User: A tryptophan sits just ahead of the two active-site cysteines in my target, a thioredoxin domain of Aspergillus oryzae protein disulfide-isomerase. How does my 90-residue minibinder meet it?

Target: VLDDKVEPSIKSEAIPETQEGPVTVVVAHSYKDLVLDNEKDVLLEFYAPWCGHCKALAPKYEELASLYKDIPEVTIAKIDATANDVPDSITGFPTIKLFAAGAKDSPVEYEGSRTVEDLANFVKENGK

Starting binder: MSLREFLELLVREARAGRRWFRRQGSREMLRDARTYAEVAELLKRAYRLVVDRGDKRSAYRVAERIHRLLKENGAWEGVLEIEELRERLQ

Predicted structure:
Amino acid sequence: VLDDKVEPSIKSEAIPETQEGPVTVVVAHSYKDLVLDNEKDVLLEFYAPWCGHCKALAPKYEELASLYKDIPEVTIAKIDATANDVPDSITGFPTIKLFAAGAKDSPVEYEGSRTVEDLANFVKENGK
Amino acid sequence: MSLREFLELLVREARAGRRWFRRQGSREMLRDARTYAEVAELLKRAYRLVVDRGDKRSAYRVAERIHRLLKENGAWEGVLEIEELRERLQ
Repeated sequence: VLDDKVEPSIKSEAIPETQEGPVTVVVAHSYKDLVLDNEKDVLLEFYAPWCGHCKALAPKYEELASLYKDIPEVTIAKIDATANDVPDSITGFPTIKLFAAGAKDSPVEYEGSRTVEDLANFVKENGK
Repeated sequence: MSLREFLELLVREARAGRRWFRRQGSREMLRDARTYAEVAELLKRAYRLVVDRGDKRSAYRVAERIHRLLKENGAWEGVLEIEELRERLQ
């Protein structure tokens, strides 16, 4: 989102009409609402479609999200950072950050093993 | 997915990665873009060896070079798919 006198469109995918799976799909136009302007812990994966490690993570990330399906205080989310302008500085993929409720301006980057157990522990230890 | 189709995908992906890193513009990211540019060229060479000559052994050596290039430059996004490519070329 830009404060700009002559503003090009921000790059965004279309906002999905429905969320089809347990992982919440975020696009640039929904980033503020789904990641920032809420009282939830949001674990957000920034991915690229061409990234092999992102592809390998995907089924594990779906499993993680399924564990949280009945826990509305936590959102497990993803955004294609090659198709959506994001305010975050992204230098590689995947990048996984926790935007904890009440601490959205200080997200915590995940740097551990990309297993369901380690990601779940990270969310528990670093969320509100 | 056939080996031919996989190589075509990998070329497209390396070029997409190059474009994205180049667009970011920082010195570090431009190095990543150059790495993926070289990877794309090497993948095209592997493609021709497989498709035009049926020479999987030479293509395997090219994939080994790609693997080293990715690891030496910290371009981890591509490493798993190159490992899969090597496996398919054996």

Expert: That tryptophan, W50, lies against binder E13, A16, W20 and F21 from helix 1, and E77 from a loop. Binder helix 4 covers target G52, H53 and K55, while helix 2 reaches target T91. None of these binders has been made or assayed, so every structure and outcome is a prediction.

User: What do K71M, N73G and E81N do together?

Expert: This variant is predicted to be deleterious. In the starting binder, E81 on helix 4 rests on target G52 and forms a salt bridge with target K55, while K71 and N73 on helix 3 make no lasting contact. Losing the bridge may matter, but the variant has no reliable pose to check.

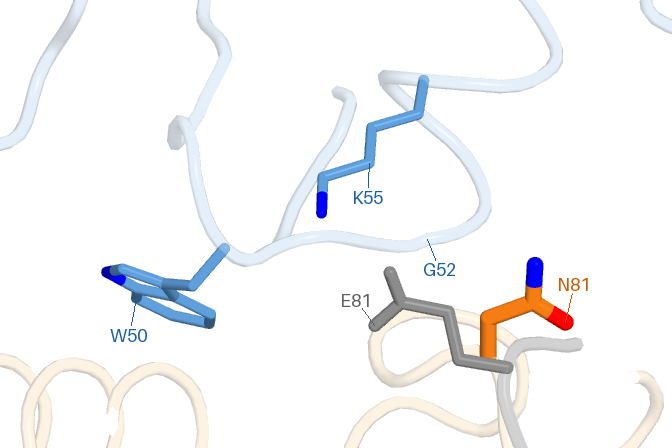
E81N overlaid on the earlier pose near target W50, G52 and K55, with the old side chain gray, the new one orange and target residues blue. Throughout, dashed lines are the polar contacts of just the one model drawn; the text goes by what most predictions agree on, which may be fewer bonds.

User: And R45E, H67Y and W76H?

Expert: The prediction is strongly deleterious, with no trustworthy placement. Of the three original residues, only W76 in the loop holds the target, through a backbone hydrogen bond to H53. The changes in helices 2 and 3 could act through the binder's fold.

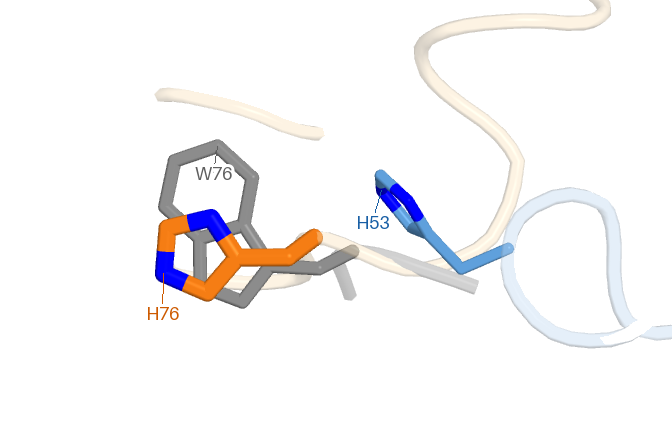
W76H overlaid on the earlier pose beside target H53.

User: What about G17A?

Expert: It is predicted to be strongly beneficial and enters the working design. Glycine on helix 1 only grazes target W50, whereas alanine packs against it. The added methyl probably fills a small gap, and alanine also favors a helix more than glycine does.

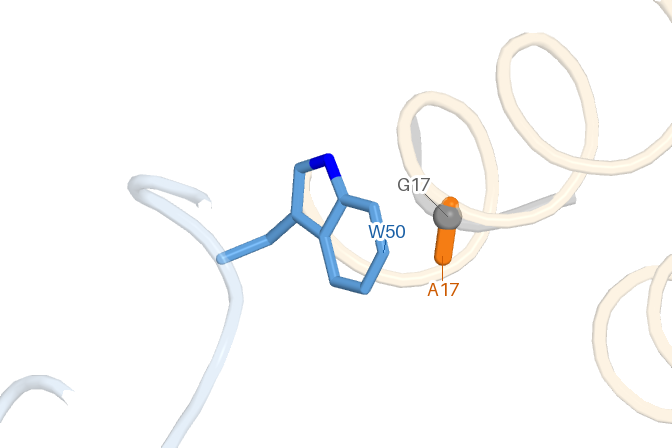
G17A beside target W50.

User: How does E81N fare alone?

Expert: It is predicted to be strongly deleterious, and the binder's position becomes uncertain. Asparagine is shorter than glutamate and uncharged, so it cannot keep the salt bridge to target K55, which plausibly explains the cost here.

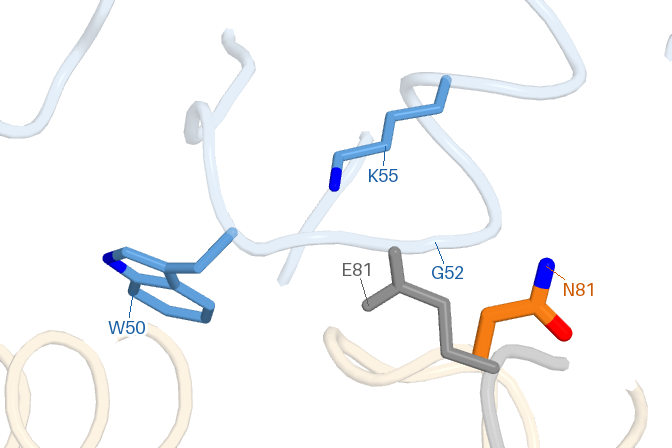
E81N overlaid on the earlier pose near target W50, G52 and K55.

User: What happens with W20F?

Expert: A large deleterious effect is predicted. This helix 1 tryptophan spans target W50, T82, I90 and F93 and hydrogen-bonds to the backbone of target A81. Phenylalanine, smaller and without a ring NH, loses both I90 and that bond. Binder E77 also loses its bond to the target F93 backbone.

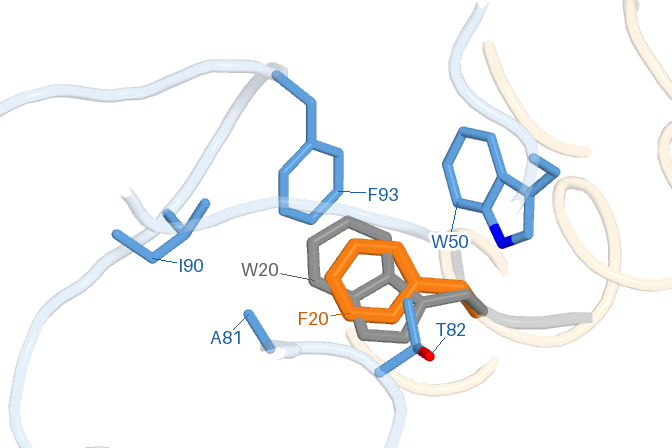
W20F among target W50, A81, T82, I90 and F93.

User: And A17I?

Expert: Isoleucine is predicted to be strongly deleterious. Alanine fits against target W50, and a larger, branched side chain probably crowds that ring, although no dependable pose shows this.

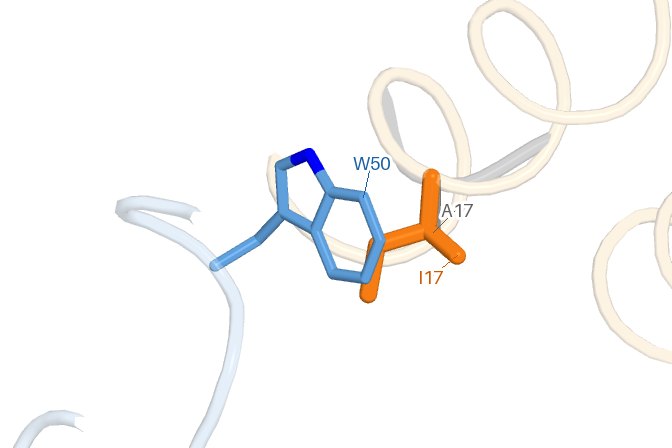
A17I overlaid on the earlier pose beside target W50.

User: Suppose A17I comes with A16L and L80S?

Expert: The combination is predicted to be strongly deleterious, with no settled pose. It enlarges two alanines that touch target W50 and puts a small polar serine where helix 4 leans on target H53. Since A17I alone is already costly, this says little about the other two.

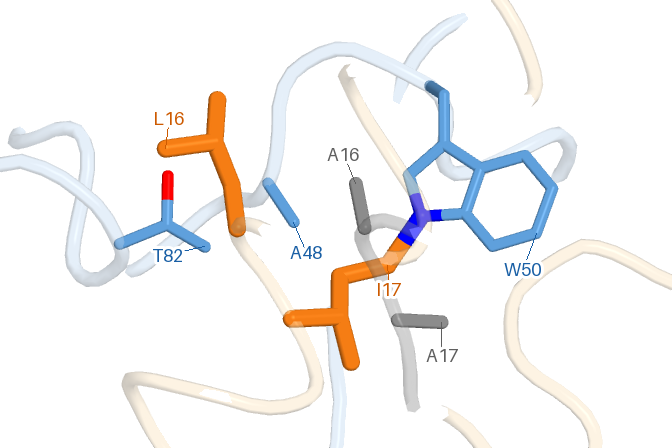
A17I and A16L near target A48, W50 and T82.

User: What of E13V, M29L and D32T?

Expert: Together they are predicted to be strongly deleterious, and the placement is unreliable. Valine cannot replace the salt bridge from binder E13 to target K55. On helix 2, M29 originally lies against target T91 and D32 brushes it, so either patch could be responsible.

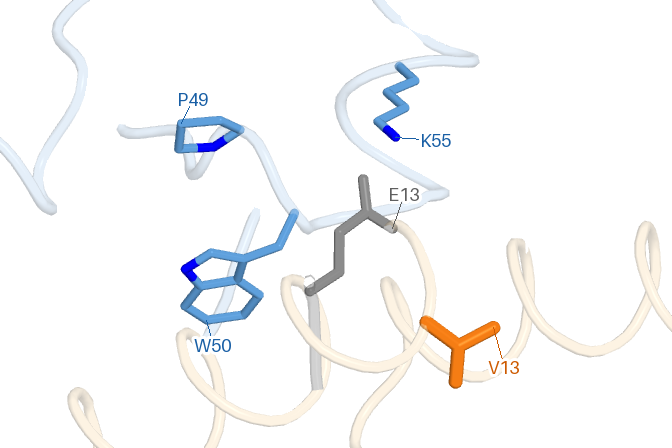
E13V overlaid on the earlier pose near target P49, W50 and K55.

User: How about A17F?

Expert: The predicted effect is strongly deleterious. No convincing pose emerges, but as with isoleucine, the likely reason is that the space beside target W50 holds a methyl and little more.

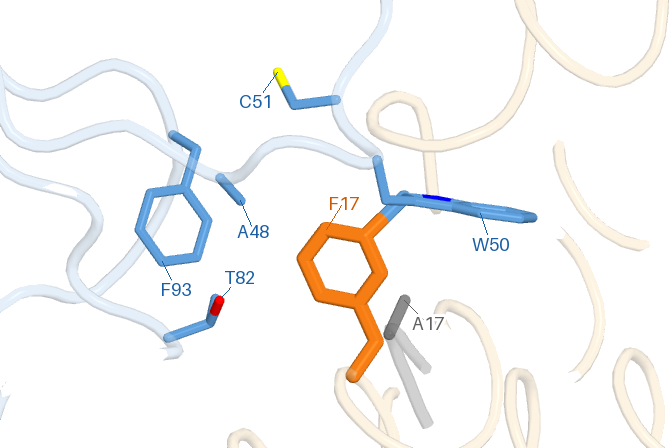
A17F near target A48, W50, C51, T82 and F93.

User: And E13K, A16L and F21D?

Expert: This set is predicted to be strongly deleterious, leaving the pose unresolved. All three helix 1 positions touch target W50 in the working design. Lysine may repel target K55, leucine may crowd the ring, and aspartate replaces an aromatic contact with a charge, but their shares cannot be separated.

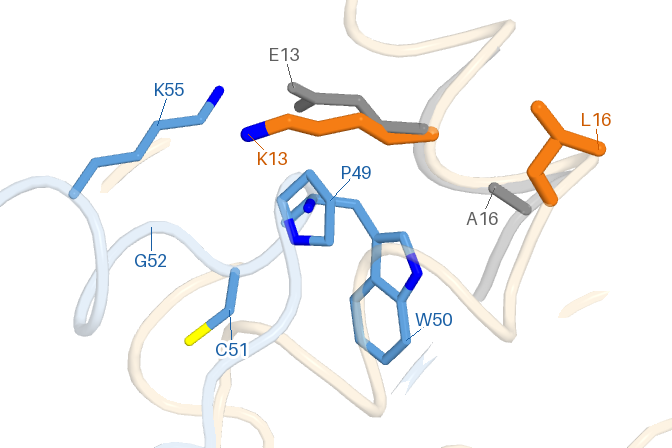
E13K and A16L overlaid on the earlier pose near target P49, W50, C51, G52 and K55.

User: What does D32K do?

Expert: It is predicted to be strongly beneficial, and joins G17A in the working design. Aspartate on helix 2 hardly reaches target T91, while lysine hydrogen-bonds to its backbone. A long side chain ending in a donor suits a backbone carbonyl, which apparently outweighs losing the bond from binder W76 to target H53.

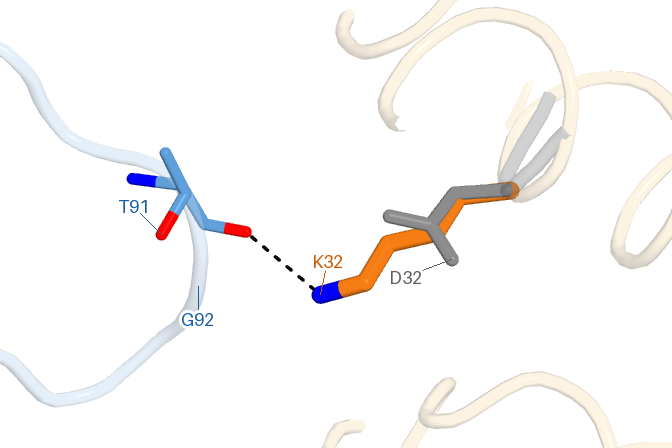
D32K beside target T91 and G92.

User: What about A17L, M29S and E81Y?

Expert: They are predicted to be strongly deleterious, with no credible pose. Possible causes include extra bulk against target W50, less packing on target T91 and removal of the charge that pairs with target K55.

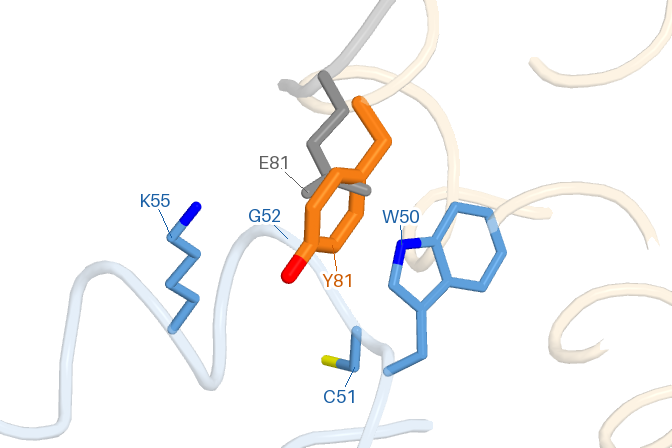
E81Y near target W50, C51, G52 and K55.

User: And E81H by itself?

Expert: Histidine is predicted to be strongly deleterious. It still touches target G52 and K55, but the salt bridge is gone, suggesting that simple contact cannot replace a polar interaction here.

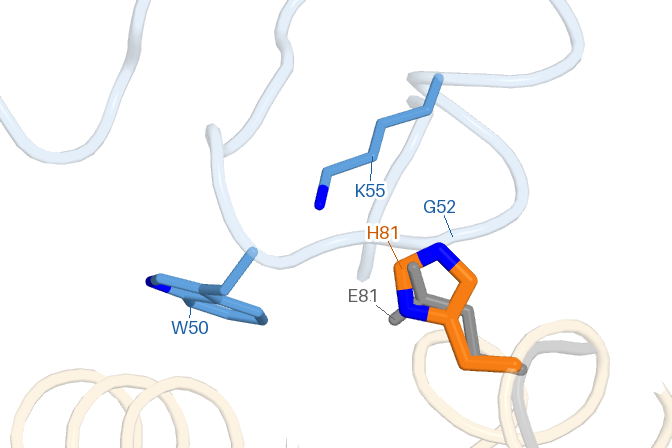
E81H near target W50, G52 and K55.

User: How does E81N behave now that the binder has K32?

Expert: Again it is predicted to be strongly deleterious. Asparagine gives up target G52 and K55 for H53, and the binder shifts. Binder F21 moves from target W50 to G52, and binder W20 loses its bond to target A81. New contacts from binder G78 and V79 apparently do not compensate.

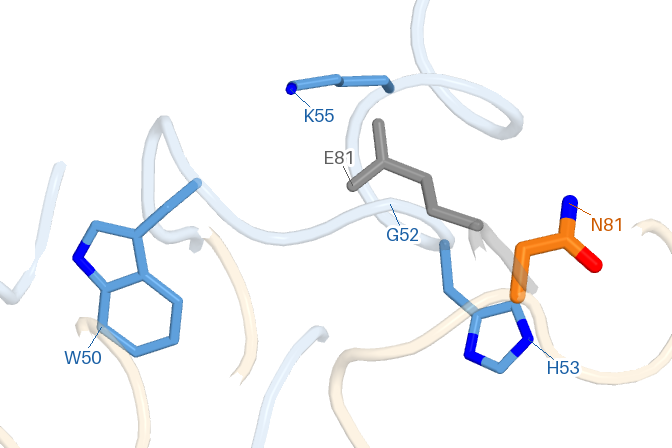
E81N near target W50, G52, H53 and K55.

User: What if E81N comes with W76H and G78M?

Expert: That variant is predicted to be beneficial, and all three changes enter the working design. In place of the salt bridge, N81 hydrogen-bonds to the backbone of target W50 and G52, and binder L80 gains contact with G52. In the loop, H76 only skims target H53, as tryptophan does, and M78 adds a light touch on W50. The loop changes may position asparagine for these bonds, though neither is examined alone.

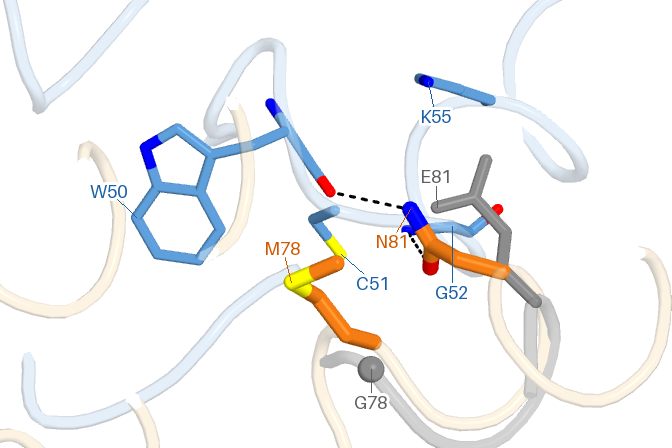
E81N and G78M near target W50, C51, G52 and K55.

User: And M29N, H76T and N81I?

Expert: The prediction is deleterious. Isoleucine's side chain cannot make asparagine's hydrogen bonds and merely grazes target K55. That loss may outweigh the gains: N29 keeps target T91 and bonds to the target I90 backbone, while binder W20, F21 and E28 add packing. T76 touches the target only faintly.

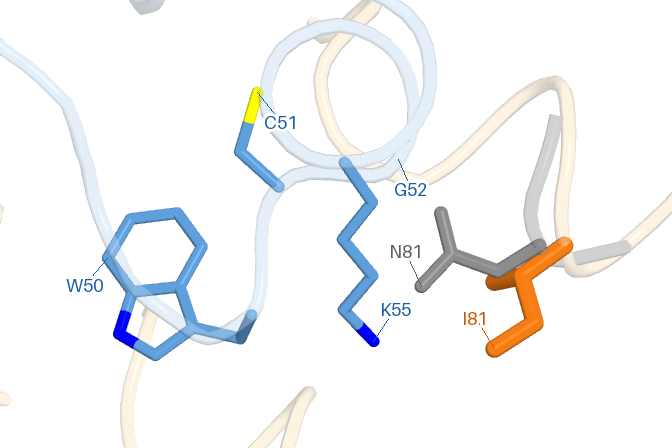
N81I near target W50, C51, G52 and K55.

User: What follows from F21M, K32H and H76F?

Expert: A strongly deleterious effect is predicted. M21 keeps little of phenylalanine's contact with target W50, H32 loses the bond to target T91, and F76 remains marginal at target H53. Binder W20 and E77 each lose a hydrogen bond and M29 leaves T91, suggesting that the interface loosens broadly.

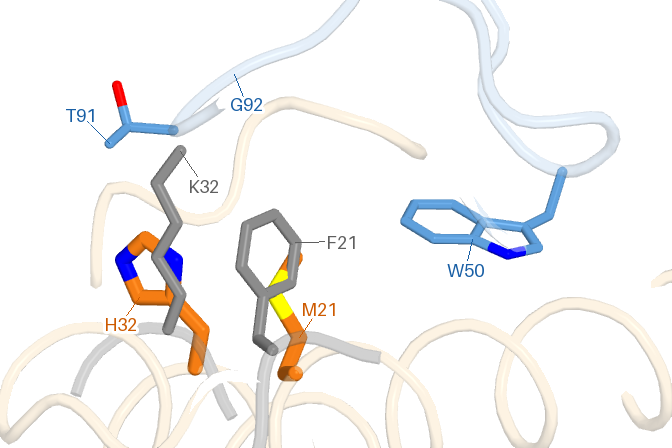
F21M and K32H near target W50, T91 and G92.

User: How about A40V?

Expert: It is predicted to be neutral and is not carried forward. Neither alanine nor valine makes a steady target contact from this helix 2 position.

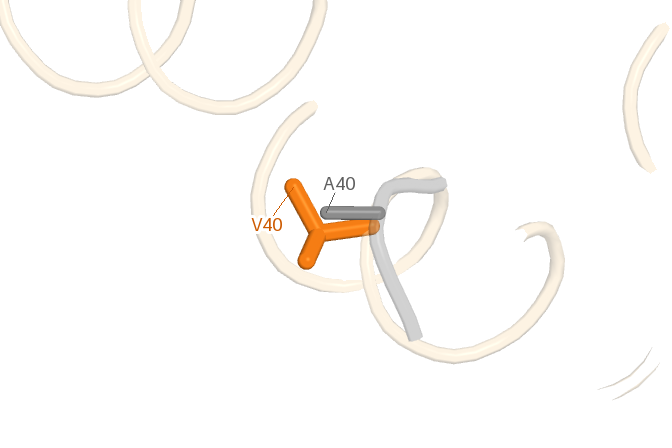
A40V, with no target residue close enough to draw.

User: Which design is best overall, and what does this target want?

Expert: The best carries G17A, D32K, W76H, G78M and E81N. It is predicted to be far better than the start, with a confidently modelled interface.

Its sequence: MSLREFLELLVREARAARRWFRRQGSREMLRKARTYAEVAELLKRAYRLVVDRGDKRSAYRVAERIHRLLKENGAHEMVLNIEELRERLQ

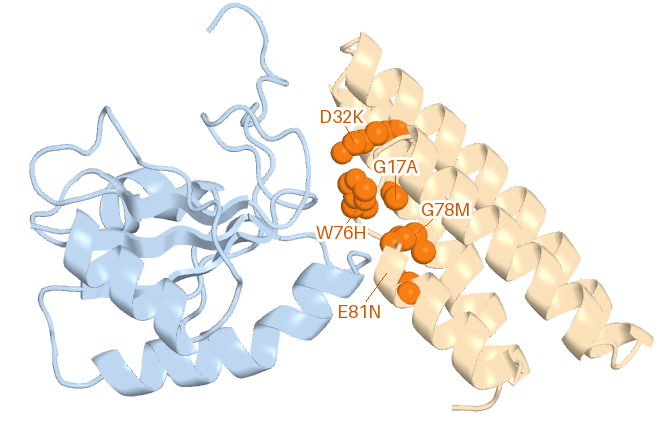
The whole final complex, with the target pale blue, the binder pale orange and side chains that differ from the start as orange spheres.

The predictions favor a close fit around target W50, with alanine at binder position 17, supported by E13, A16 and F21. They favor tryptophan at binder position 20, reaching target T82, I90 and F93 and bonding to A81. Other bonds to the target backbone come from binder K32 to T91 and binder E77 to G52 and F93, with binder M29 and L80 packing alongside.

Binder position 81 appears to need a polar interaction: glutamate paired with target K55, or asparagine bonded to the target backbone, which is favored only alongside H76 and M78. The predictions disfavor bulk at position 17, phenylalanine at 20, and giving up a salt bridge to target K55 without hydrogen bonds to replace it.